# Antibody variants against a family 25 carbohydrate binding module

The target was a carbohydrate binding module family 25 domain-containing protein from Halobacteroidaceae.

Target sequence: MDDAKIEVKPTPITAGEKVTISYNGILAESGAEKVYLHAGIGFNDEWRDVTSIQMKKEDAEKWQAQLKVNTTDRFNFCFKDSAENWDNNQGSNWSFEVHDGQQYN

Starting antibody Fv, numbered sequentially along each chain: VH: QVQLVQSGAEVKKPGSSVKVSCKASGYTLSRYGISWVRQAPGQGLEWMGRILLYISMINYAQKFQGRVTITADKSTSTAYMELSSLRSEDTAVYYCARIFQVTRKGQSLDYWGQGTTVTVSS VL: QSVLTQPPSASGTPGQRVTISCSGSSSLIGGSSVNWYQQLPGTAPKLLIYDNNKRARGVPDRFSGSKSGTSASLAISGLQSEDEADYYCAAFDFDLSVWVFGGGIKLTVL

Computed backbone of the complex, before any changes:
């Protein structure tokens, strides 16, 4: 079991396929009543298609959301609770490549 | 030279459905979301719903949940809004507008279609 | 339940400065970007001000926006007859995933 605040399944993320984001970072540890995945597409400093997805609580400190990413632009996210507290990975956020499912053989 | 061009005016009977199209040009449709907003005669702007294409998300205003369907066709660069079970109160001008993401906490509707008048009469 | 409230009307004379207000919750006004839309009679709305105080392309600098706490304002200096229109404040509530529009204010230029 690693110490990661987040888990992304599957990795690598394939465009058009469902991905599950799991979170057990500081907002979950602090007993947040609601946790949102705050996500966007593109450069780390210039997100597009930004949305907040209310995460589902899986156990006492683990939250999950599922979504599809329909582009090969980078997928970026952070988290917030219902009290406007943010976990943005100390300012870095989380950023993943999204792969085209067409090749790499 | 971003442009959103909507389908023409429609006259509908109560109980029927209407499907309004919104064709995007001057940019790639899938890179921006689309919101739908209507305006009844003499009234203000009323948001109906939006679609985000990169992150497969659709959200509807609660008032329209169950009657509105928003879709998009990337191959024709066209978004659609369909409103079913029409009533006279649905008589309005229907607009599509492009969602521009300004900051991680802010959005705007930076380009609007010309509007589609839908008249529901018996 | 997110709401933006505007007075129903305002008026001014050519050359005057007018200020159009918009009020809402501190979470909506304070926590998100406020937009202003102009709707000339018989036309589609047009983005005027975004991100509280930034002018959209082609908007003259006599239009300015600001916000503080639970209030946002649109100021028009050097009022012209062409400015007679309806003006809407708006913001996106990310928690509820809804666009919120004010009721609109009809500006009459006398």
């Amino acid at each position: 079991m690693d110490d990661a605040k987040i888990e992304v399944k599957p990795t690598p993320i394939t465009a058009g396929e469902k991905v599950t984001i799991s979170y057990n970072g500081i907002l979950a540890e602090s007993g947040a009543e609601k946790v949102y995945l705050h996500a966007g597409i593109g450069f780390n400093d210039e997100w597009r298609d930004v949305t907040s997805i209310q995460m589902k609580k899986e156990d006492a400190e683990k939250w999950q959301a599922q979504l599809k990413v329909n582009t090969t632009d980078r997928f970026n996210f952070c988290f917030k609770d219902s009290a406007e507290n943010w976990d943005n990975n100390q300012g870095s956020n989380w950023s993943f490549e999204v792969h085209d499912g067409q090749q790499y053989n | 030279q971003v442009q959103l061009v909507q389908s023409g005016a429609e006259v509908k009977k109560p109980g029927s459905s209407v499907k309004v199209s919104c064709k995007a040009s001057g940019y790639t449709l899938s890179r921006y979301g689309i919101s739908w907003v209507r305006q009844a005669p003499g009234q203000g702007l009323e948001w109906m719903g939006r679609i985000l294409l990169y992150i497969s998300m659709i959200n509807y205003a609660q008032k329209f949940q169950g009657r509105v369907t928003i879709t998009a066709d990337k191959s024709t660069s066209t978004a659609y809004m369909e409103l079913s079970s029409l009533r006279s109160e649905d008589t309005a001008v229907y607009y599509c507008a492009r969602i521009f993401q300004v900051t991680r906490k802010g959005q705007s509707l930076d380009y609007w279609g010309q509007g589609t008048t839908v008249t529901v009469s018996s | 339940q997110s709401v933006l409230t505007q007075p129903p009307s305002a008026s001014g004379t050519p050359g005057q400065r007018v200020t159009i207000s918009c009020s809402g919750s501190s979470s909506l006004i304070g926590g998100s970007s406020v937009n202003w839309y102009q709707q000339l009679p018989g036309t589609a709305p047009k983005l005027l001000i975004y991100d509280n105080n930034k002018r959209a392309r082609g908007v003259p600098d006599r239009f300015s926006g600001s916000k503080s706490g639970t209030s946002a304002s649109l100021a028009i200096s050097g009022l012209q007859s062409e400015d007679e229109a309806d003006y809407y404040c708006a913001a996106f509530d990310f928690d509820l995933s809804v666009w919120v529009f004010g009721g609109g204010i009809k500006l009459t230029v006398l």

All structures and outcomes were computed, and none was measured by experiment.

## The heavy-chain loops

In silico, heavy-chain L52Y+Y54V was expected to lower affinity sharply relative to the start, the first incumbent. In CDR-H2, L52 had rested against target D49 and T51. Y54 had lain against target I41, D49 and T71 while its backbone hydrogen-bonded to D49 and N70. The design gave no reliable model of the complex. Crowding at 52 and lost aromatic surface at 54 were both plausible causes, but the paired swaps could not be separated.

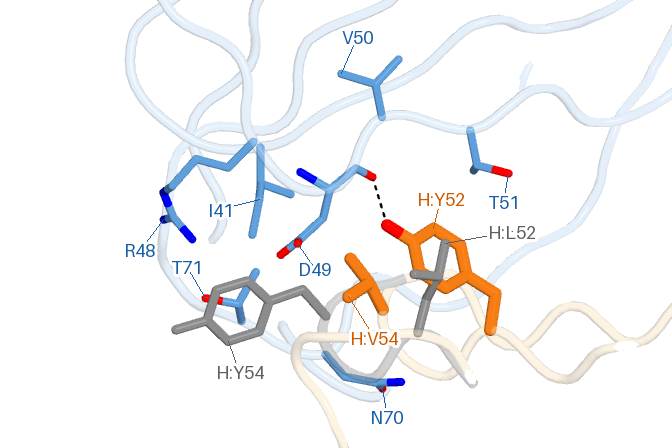
Heavy-chain L52Y+Y54V near target I41, D49, T51 and N70, with old side chains gray, new ones orange and target residues blue. Throughout, dashed lines are the polar contacts of just the one model drawn; a bond that most other predictions lack is treated as absent in the text.

The heavy-chain R104P variant, set against the incumbent, was predicted to be a weaker binder. This CDR-H3 arginine had leaned on target W47 and made a backbone hydrogen bond to target H38. The proline design could not be placed with confidence, leaving open whether the shorter side chain or the stiffer backbone was responsible.

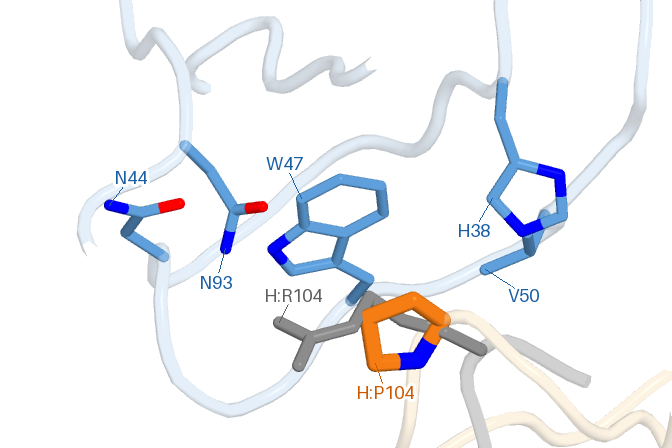
Heavy-chain R104P beside target H38, N44 and W47.

The complex with the heavy-chain Y32H variant was computed to hold together more tightly than the incumbent's. Tyrosine and histidine alike only grazed target D49 from CDR-H1, so the local contacts did not explain the gain. Farther away, heavy-chain R104 acquired a hydrogen bond to the backbone of target N44, suggesting that the smaller ring let the loops settle differently. Y32H was carried forward.

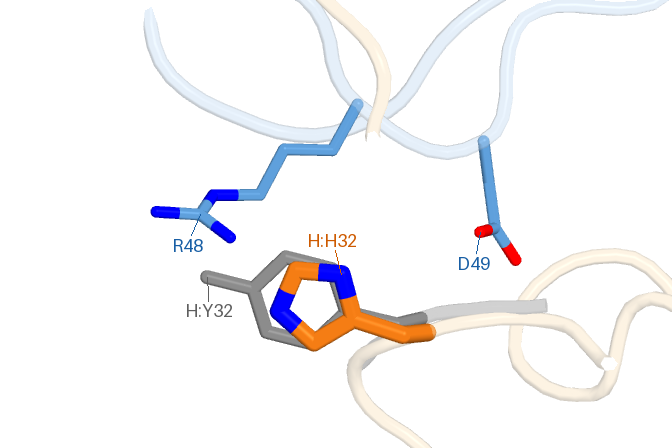
Heavy-chain Y32H next to target R48 and D49.

## CDR-H3 and CDR-L3

Here is what heavy-chain R104P did to the new incumbent: it lowered predicted affinity. Proline kept the backbone hydrogen bond to target H38 and the contact with W47, but could not replace arginine's bond to the N44 backbone. Elsewhere, heavy-chain R31 and G33 gained polar contacts, while heavy-chain Y54 lost its backbone bond to target D49, and I55 and S56 lost their packing against target I41 and K68. The losses apparently outweighed the gains.

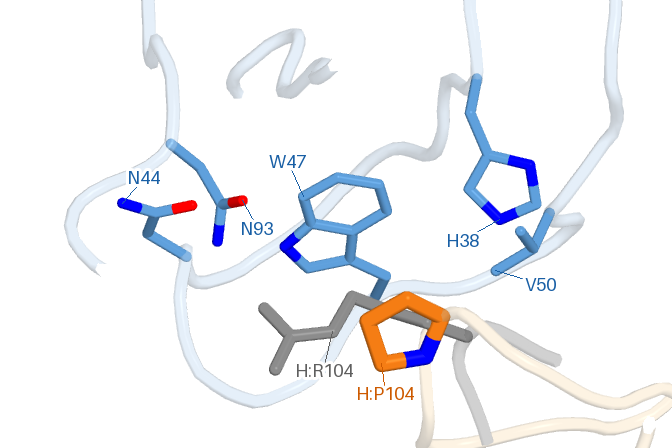
Heavy-chain R104P among target H38, N44, W47 and V50.

With heavy-chain R104Y + light-chain F94E, the complex was predicted to form far less readily. R104 had engaged target H38, N44 and W47, and F94 in CDR-L3 had covered target H38, V50 and T51. No dependable arrangement emerged for the new pair. Putting a charged carboxylate against a valine in place of a phenyl ring was probably costly, although the tyrosine could also have contributed.

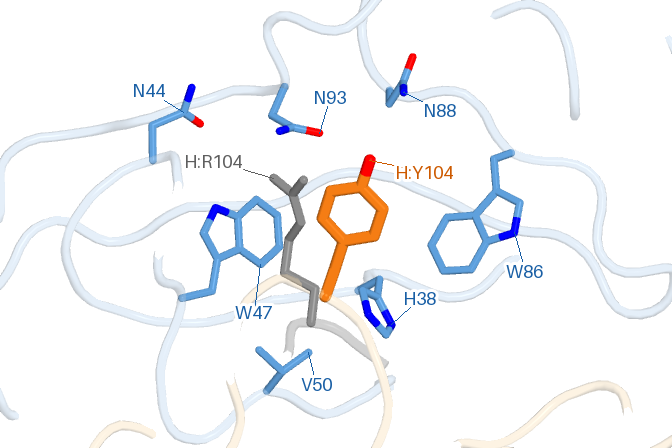
Heavy-chain R104Y with target H38, N44, W47 and W86.

Light-chain S97N was classed as affinity-lowering in the predictions. Asparagine preserved this CDR-L3 serine's hydrogen bond to the backbone of target S52 and added one to T51. Heavy-chain R31 and H32 also gained contacts, but CDR-H2 again gave up its backbone bond to target D49 and its packing on I41 and K68. An extra local hydrogen bond thus did not ensure a better interface overall, and serine stayed.

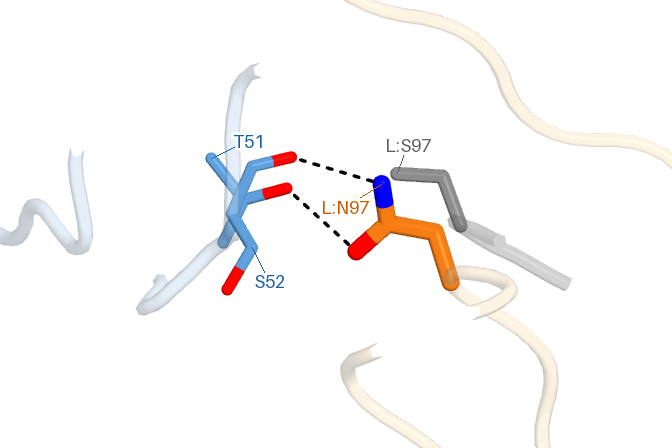
Light-chain S97N alongside target T51 and S52.

## CDR-H2 and its neighbouring loops

In silico, heavy-chain L52K was expected to cut affinity steeply. The incumbent's leucine lay against target D49, so a lysine might have seemed well placed for a salt bridge, yet no credible bound structure resulted. The position probably needed compact nonpolar packing, and a partly buried amine may have cost more in lost hydration than a nearby acid could repay.

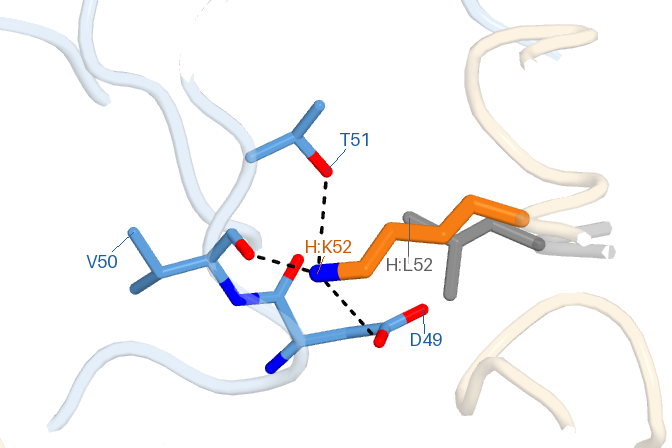
Heavy-chain L52K facing target D49, V50 and T51.

Set against the incumbent, the heavy-chain R104G variant was modelled as a far weaker binder. Glycine removed the side chain that had touched target W47 and reached the N44 backbone, and the binding geometry became uncertain. Proline had retained the W47 contact and suffered less, which suggested that packing here, some restraint on the loop, or both were valuable.

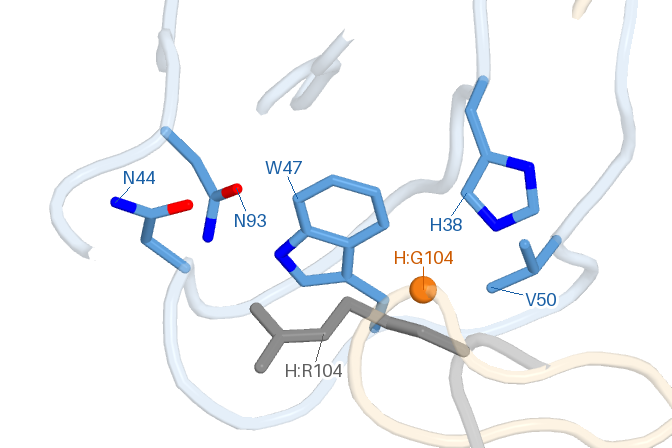
Heavy-chain R104G near target H38, N44 and W47.

The complex with the heavy-chain L52K+L53Y variant was predicted to be much looser than the incumbent's. L52 had contacted target D49, while L53 had bonded through its backbone to target N70. The new residues could not be located reliably. Since L52K alone had already done comparable damage, the design showed only that tyrosine at 53 did not rescue it.

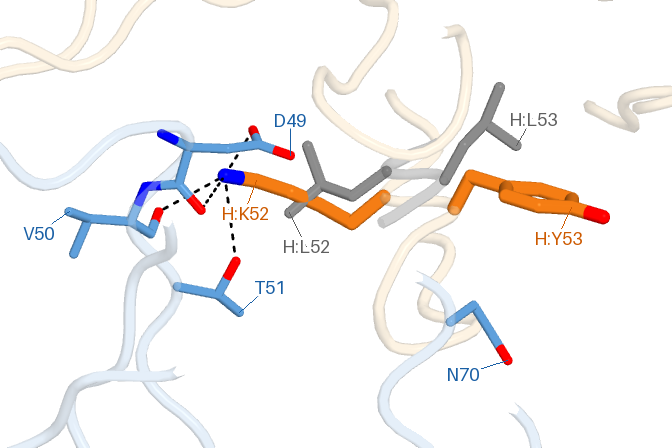
Heavy-chain L52K+L53Y with target D49, T51 and N70.

Heavy-chain L53M + light-chain F94L had this effect on the binder: it greatly reduced computed affinity. Both swaps kept hydrophobic character, but the complex had no trustworthy model. Methionine could in principle have preserved the backbone bond from position 53 to target N70, whereas leucine could not reproduce the flat face of F94 over target H38, V50 and T51. That made the lost ring the likelier cause, though neither swap was tested alone.

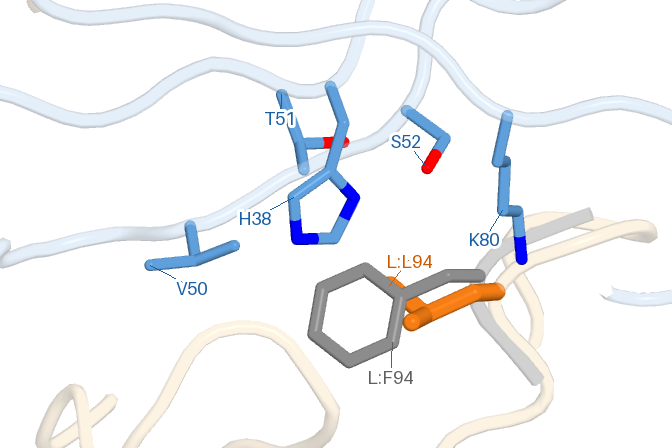
Light-chain F94L beside target H38, V50 and T51.

Once the binder carried heavy-chain Y54F, its complex was expected to form much less readily. Tyrosine had nestled against target I41, D49 and T71, with backbone hydrogen bonds to D49 and N70. Phenylalanine could in principle have made all of these, so the old contacts did not explain why no convincing complex was found. The swap removed only the hydroxyl, implying that this group mattered at a site of mixed polar and nonpolar character.

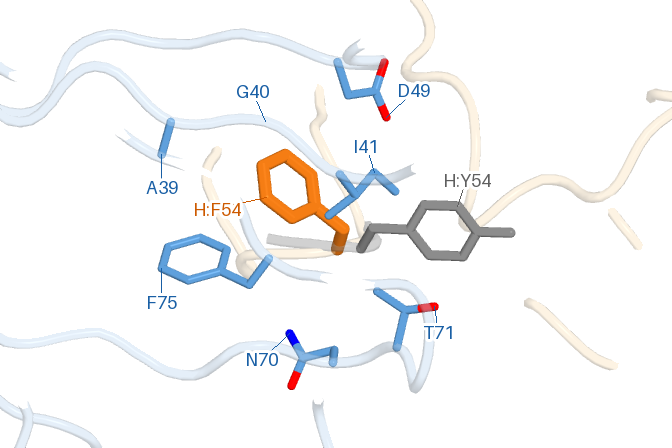
Heavy-chain Y54F amid target I41, D49, N70, T71 and F75.

## The surfaces around target K80 and V50

In silico, light-chain D95F caused a large drop in expected affinity. The CDR-L3 aspartate had formed a salt bridge with target K80 and touched Y36, although it also sat near the like-charged E84. Phenylalanine removed the charge behind both the attraction and the repulsion, and its placement was unresolved. The salt bridge appeared to be worth more than any aromatic packing on offer.

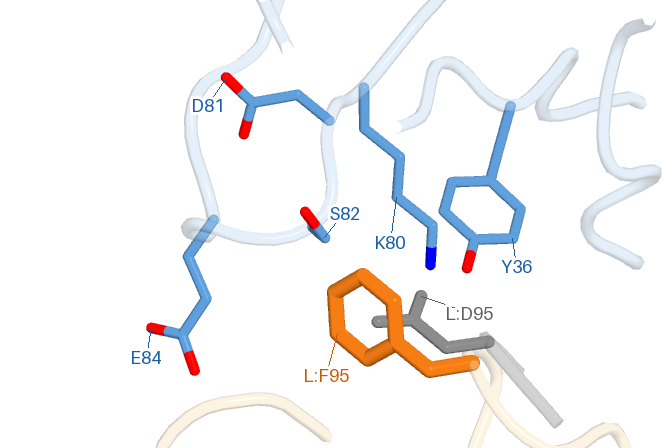
Light-chain D95F near target Y36, K80 and E84.

The heavy-chain Q101W variant was predicted to be a much weaker binder than the incumbent. Glutamine in CDR-H3 had fitted against target R48 and V50 and hydrogen-bonded to the V50 backbone. Tryptophan yielded no well-defined complex, plausibly because its large, rigid ring could not fit so close to the target's main chain.

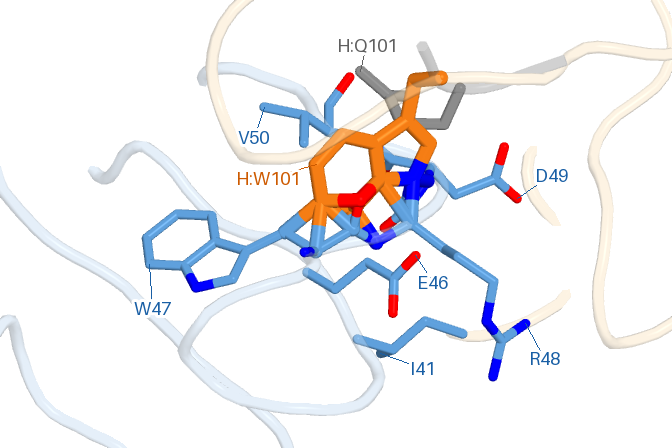
Heavy-chain Q101W with target W47, R48, D49 and V50.

The complex with the heavy-chain Q101S variant was modelled as far tighter than the incumbent's. Serine made the same contacts with target R48 and V50, including the hydrogen bond, using a shorter side chain. Heavy-chain R31 gained packing and a backbone bond to target R48, plus a salt bridge with D73, while CDR-H2 lost contacts with target D49, I41 and K68. Similar shifts had accompanied losing designs, so they could not by themselves explain the gain. Serine may simply have fitted a narrow space with less strain. Q101S joined Y32H in the incumbent.

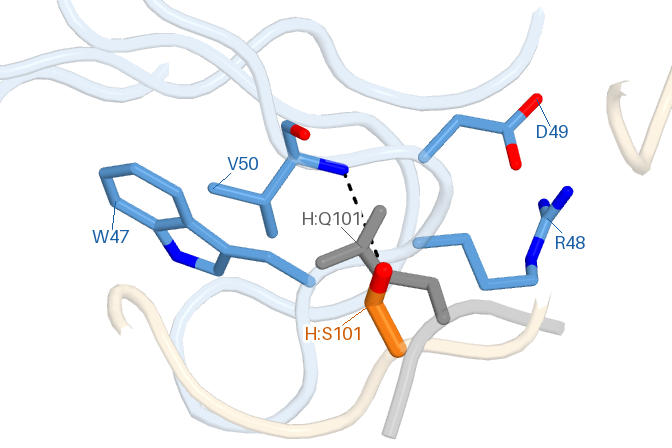
Heavy-chain Q101S against target R48 and V50.

## Across the heavy- and light-chain loops

Here is what heavy-chain G33N + light-chain F94N did: it lowered predicted affinity severely. G33 had made a backbone hydrogen bond to target D49, a close approach that any side chain might obstruct. F94 had supplied broad contact with target H38, V50 and T51, which a small amide would struggle to match. Without a reliable structure, either swap could have been responsible.

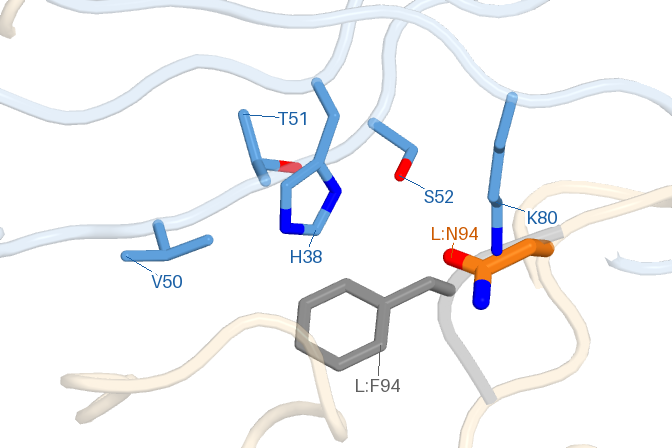
Light-chain F94N next to target H38, V50 and T51.

With heavy-chain R104P + light-chain G31Q, the complex was predicted to form more readily. Glycine in CDR-L1 had scarcely reached target E84, whereas glutamine lay against it and hydrogen-bonded to target W86. Light-chain S26 and S27 gained hydrogen bonds to E84, and light-chain D95 no longer sat close to that like charge. Proline kept arginine's contacts with target H38 and W47, and in this incumbent there was no N44 bond to lose. The new light-chain contacts were a plausible source of the gain, but G31Q was never tested alone. Both swaps were carried forward.

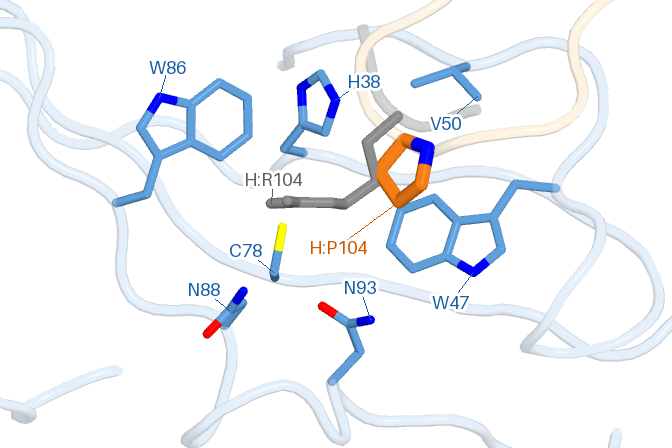
Heavy-chain R104P among target H38, W47 and W86.

Heavy-chain M57F+S101M was classed as strongly affinity-lowering in the predictions. M57 had rested on target T51, and S101 on target R48 and V50, but neither replacement could be positioned with certainty. Renewed crowding at 101 would have been consistent with serine outranking glutamine and tryptophan, although the rigid ring at 57 might also have interfered.

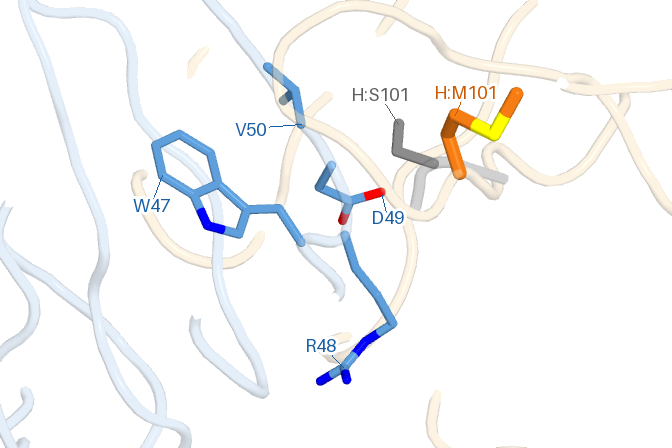
Heavy-chain S101M beside target W47, R48 and V50.

## The whole interface

The best design combined heavy-chain Y32H+Q101S+R104P with light-chain G31Q. It was predicted to bind far better than the start, and its interface was modelled with confidence.

Its sequence was: VH: QVQLVQSGAEVKKPGSSVKVSCKASGYTLSRHGISWVRQAPGQGLEWMGRILLYISMINYAQKFQGRVTITADKSTSTAYMELSSLRSEDTAVYYCARIFSVTPKGQSLDYWGQGTTVTVSS VL: QSVLTQPPSASGTPGQRVTISCSGSSSLIGQSSVNWYQQLPGTAPKLLIYDNNKRARGVPDRFSGSKSGTSASLAISGLQSEDEADYYCAAFDFDLSVWVFGGGIKLTVL

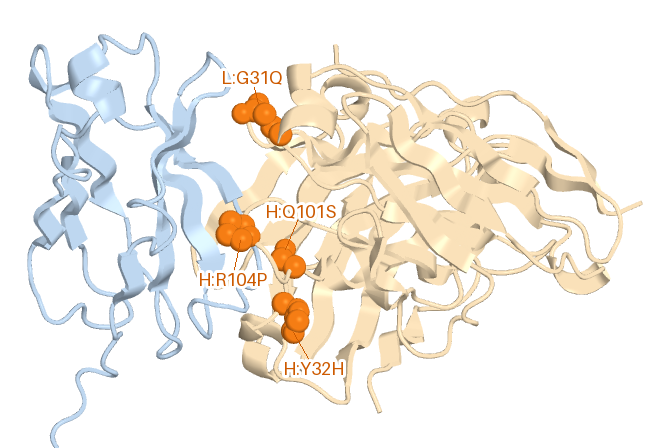
The whole final complex, with the target pale blue, the binder pale orange and side chains that differ from the start as orange spheres.

The predictions favored a binder fitted closely along target W47 to T51. On the heavy chain, that meant histidine over tyrosine at 32, a nonpolar leucine at 52 and a small polar serine at 101. Position 54 called for tyrosine, which in the final model packed against target I41, T71 and F75 and bonded through its hydroxyl to the D49 backbone. Position 104 appeared to need a side chain against target W47, with proline succeeding only alongside heavy-chain S101 and light-chain Q31.

On the light chain, the favored arrangement had an aromatic F94 over target H38 and V50, an acidic D95 paired with target K80, and polar CDR-L1 residues reaching target E84 and W86.

The predictions argued against lysine at heavy-chain 52, loss of the hydroxyl at 54, bulk at 101 and glycine at 104. They also disfavored phenylalanine at light-chain 95 and asparagine at 97, and every design that replaced light-chain F94 fared far worse, though each carried a second swap.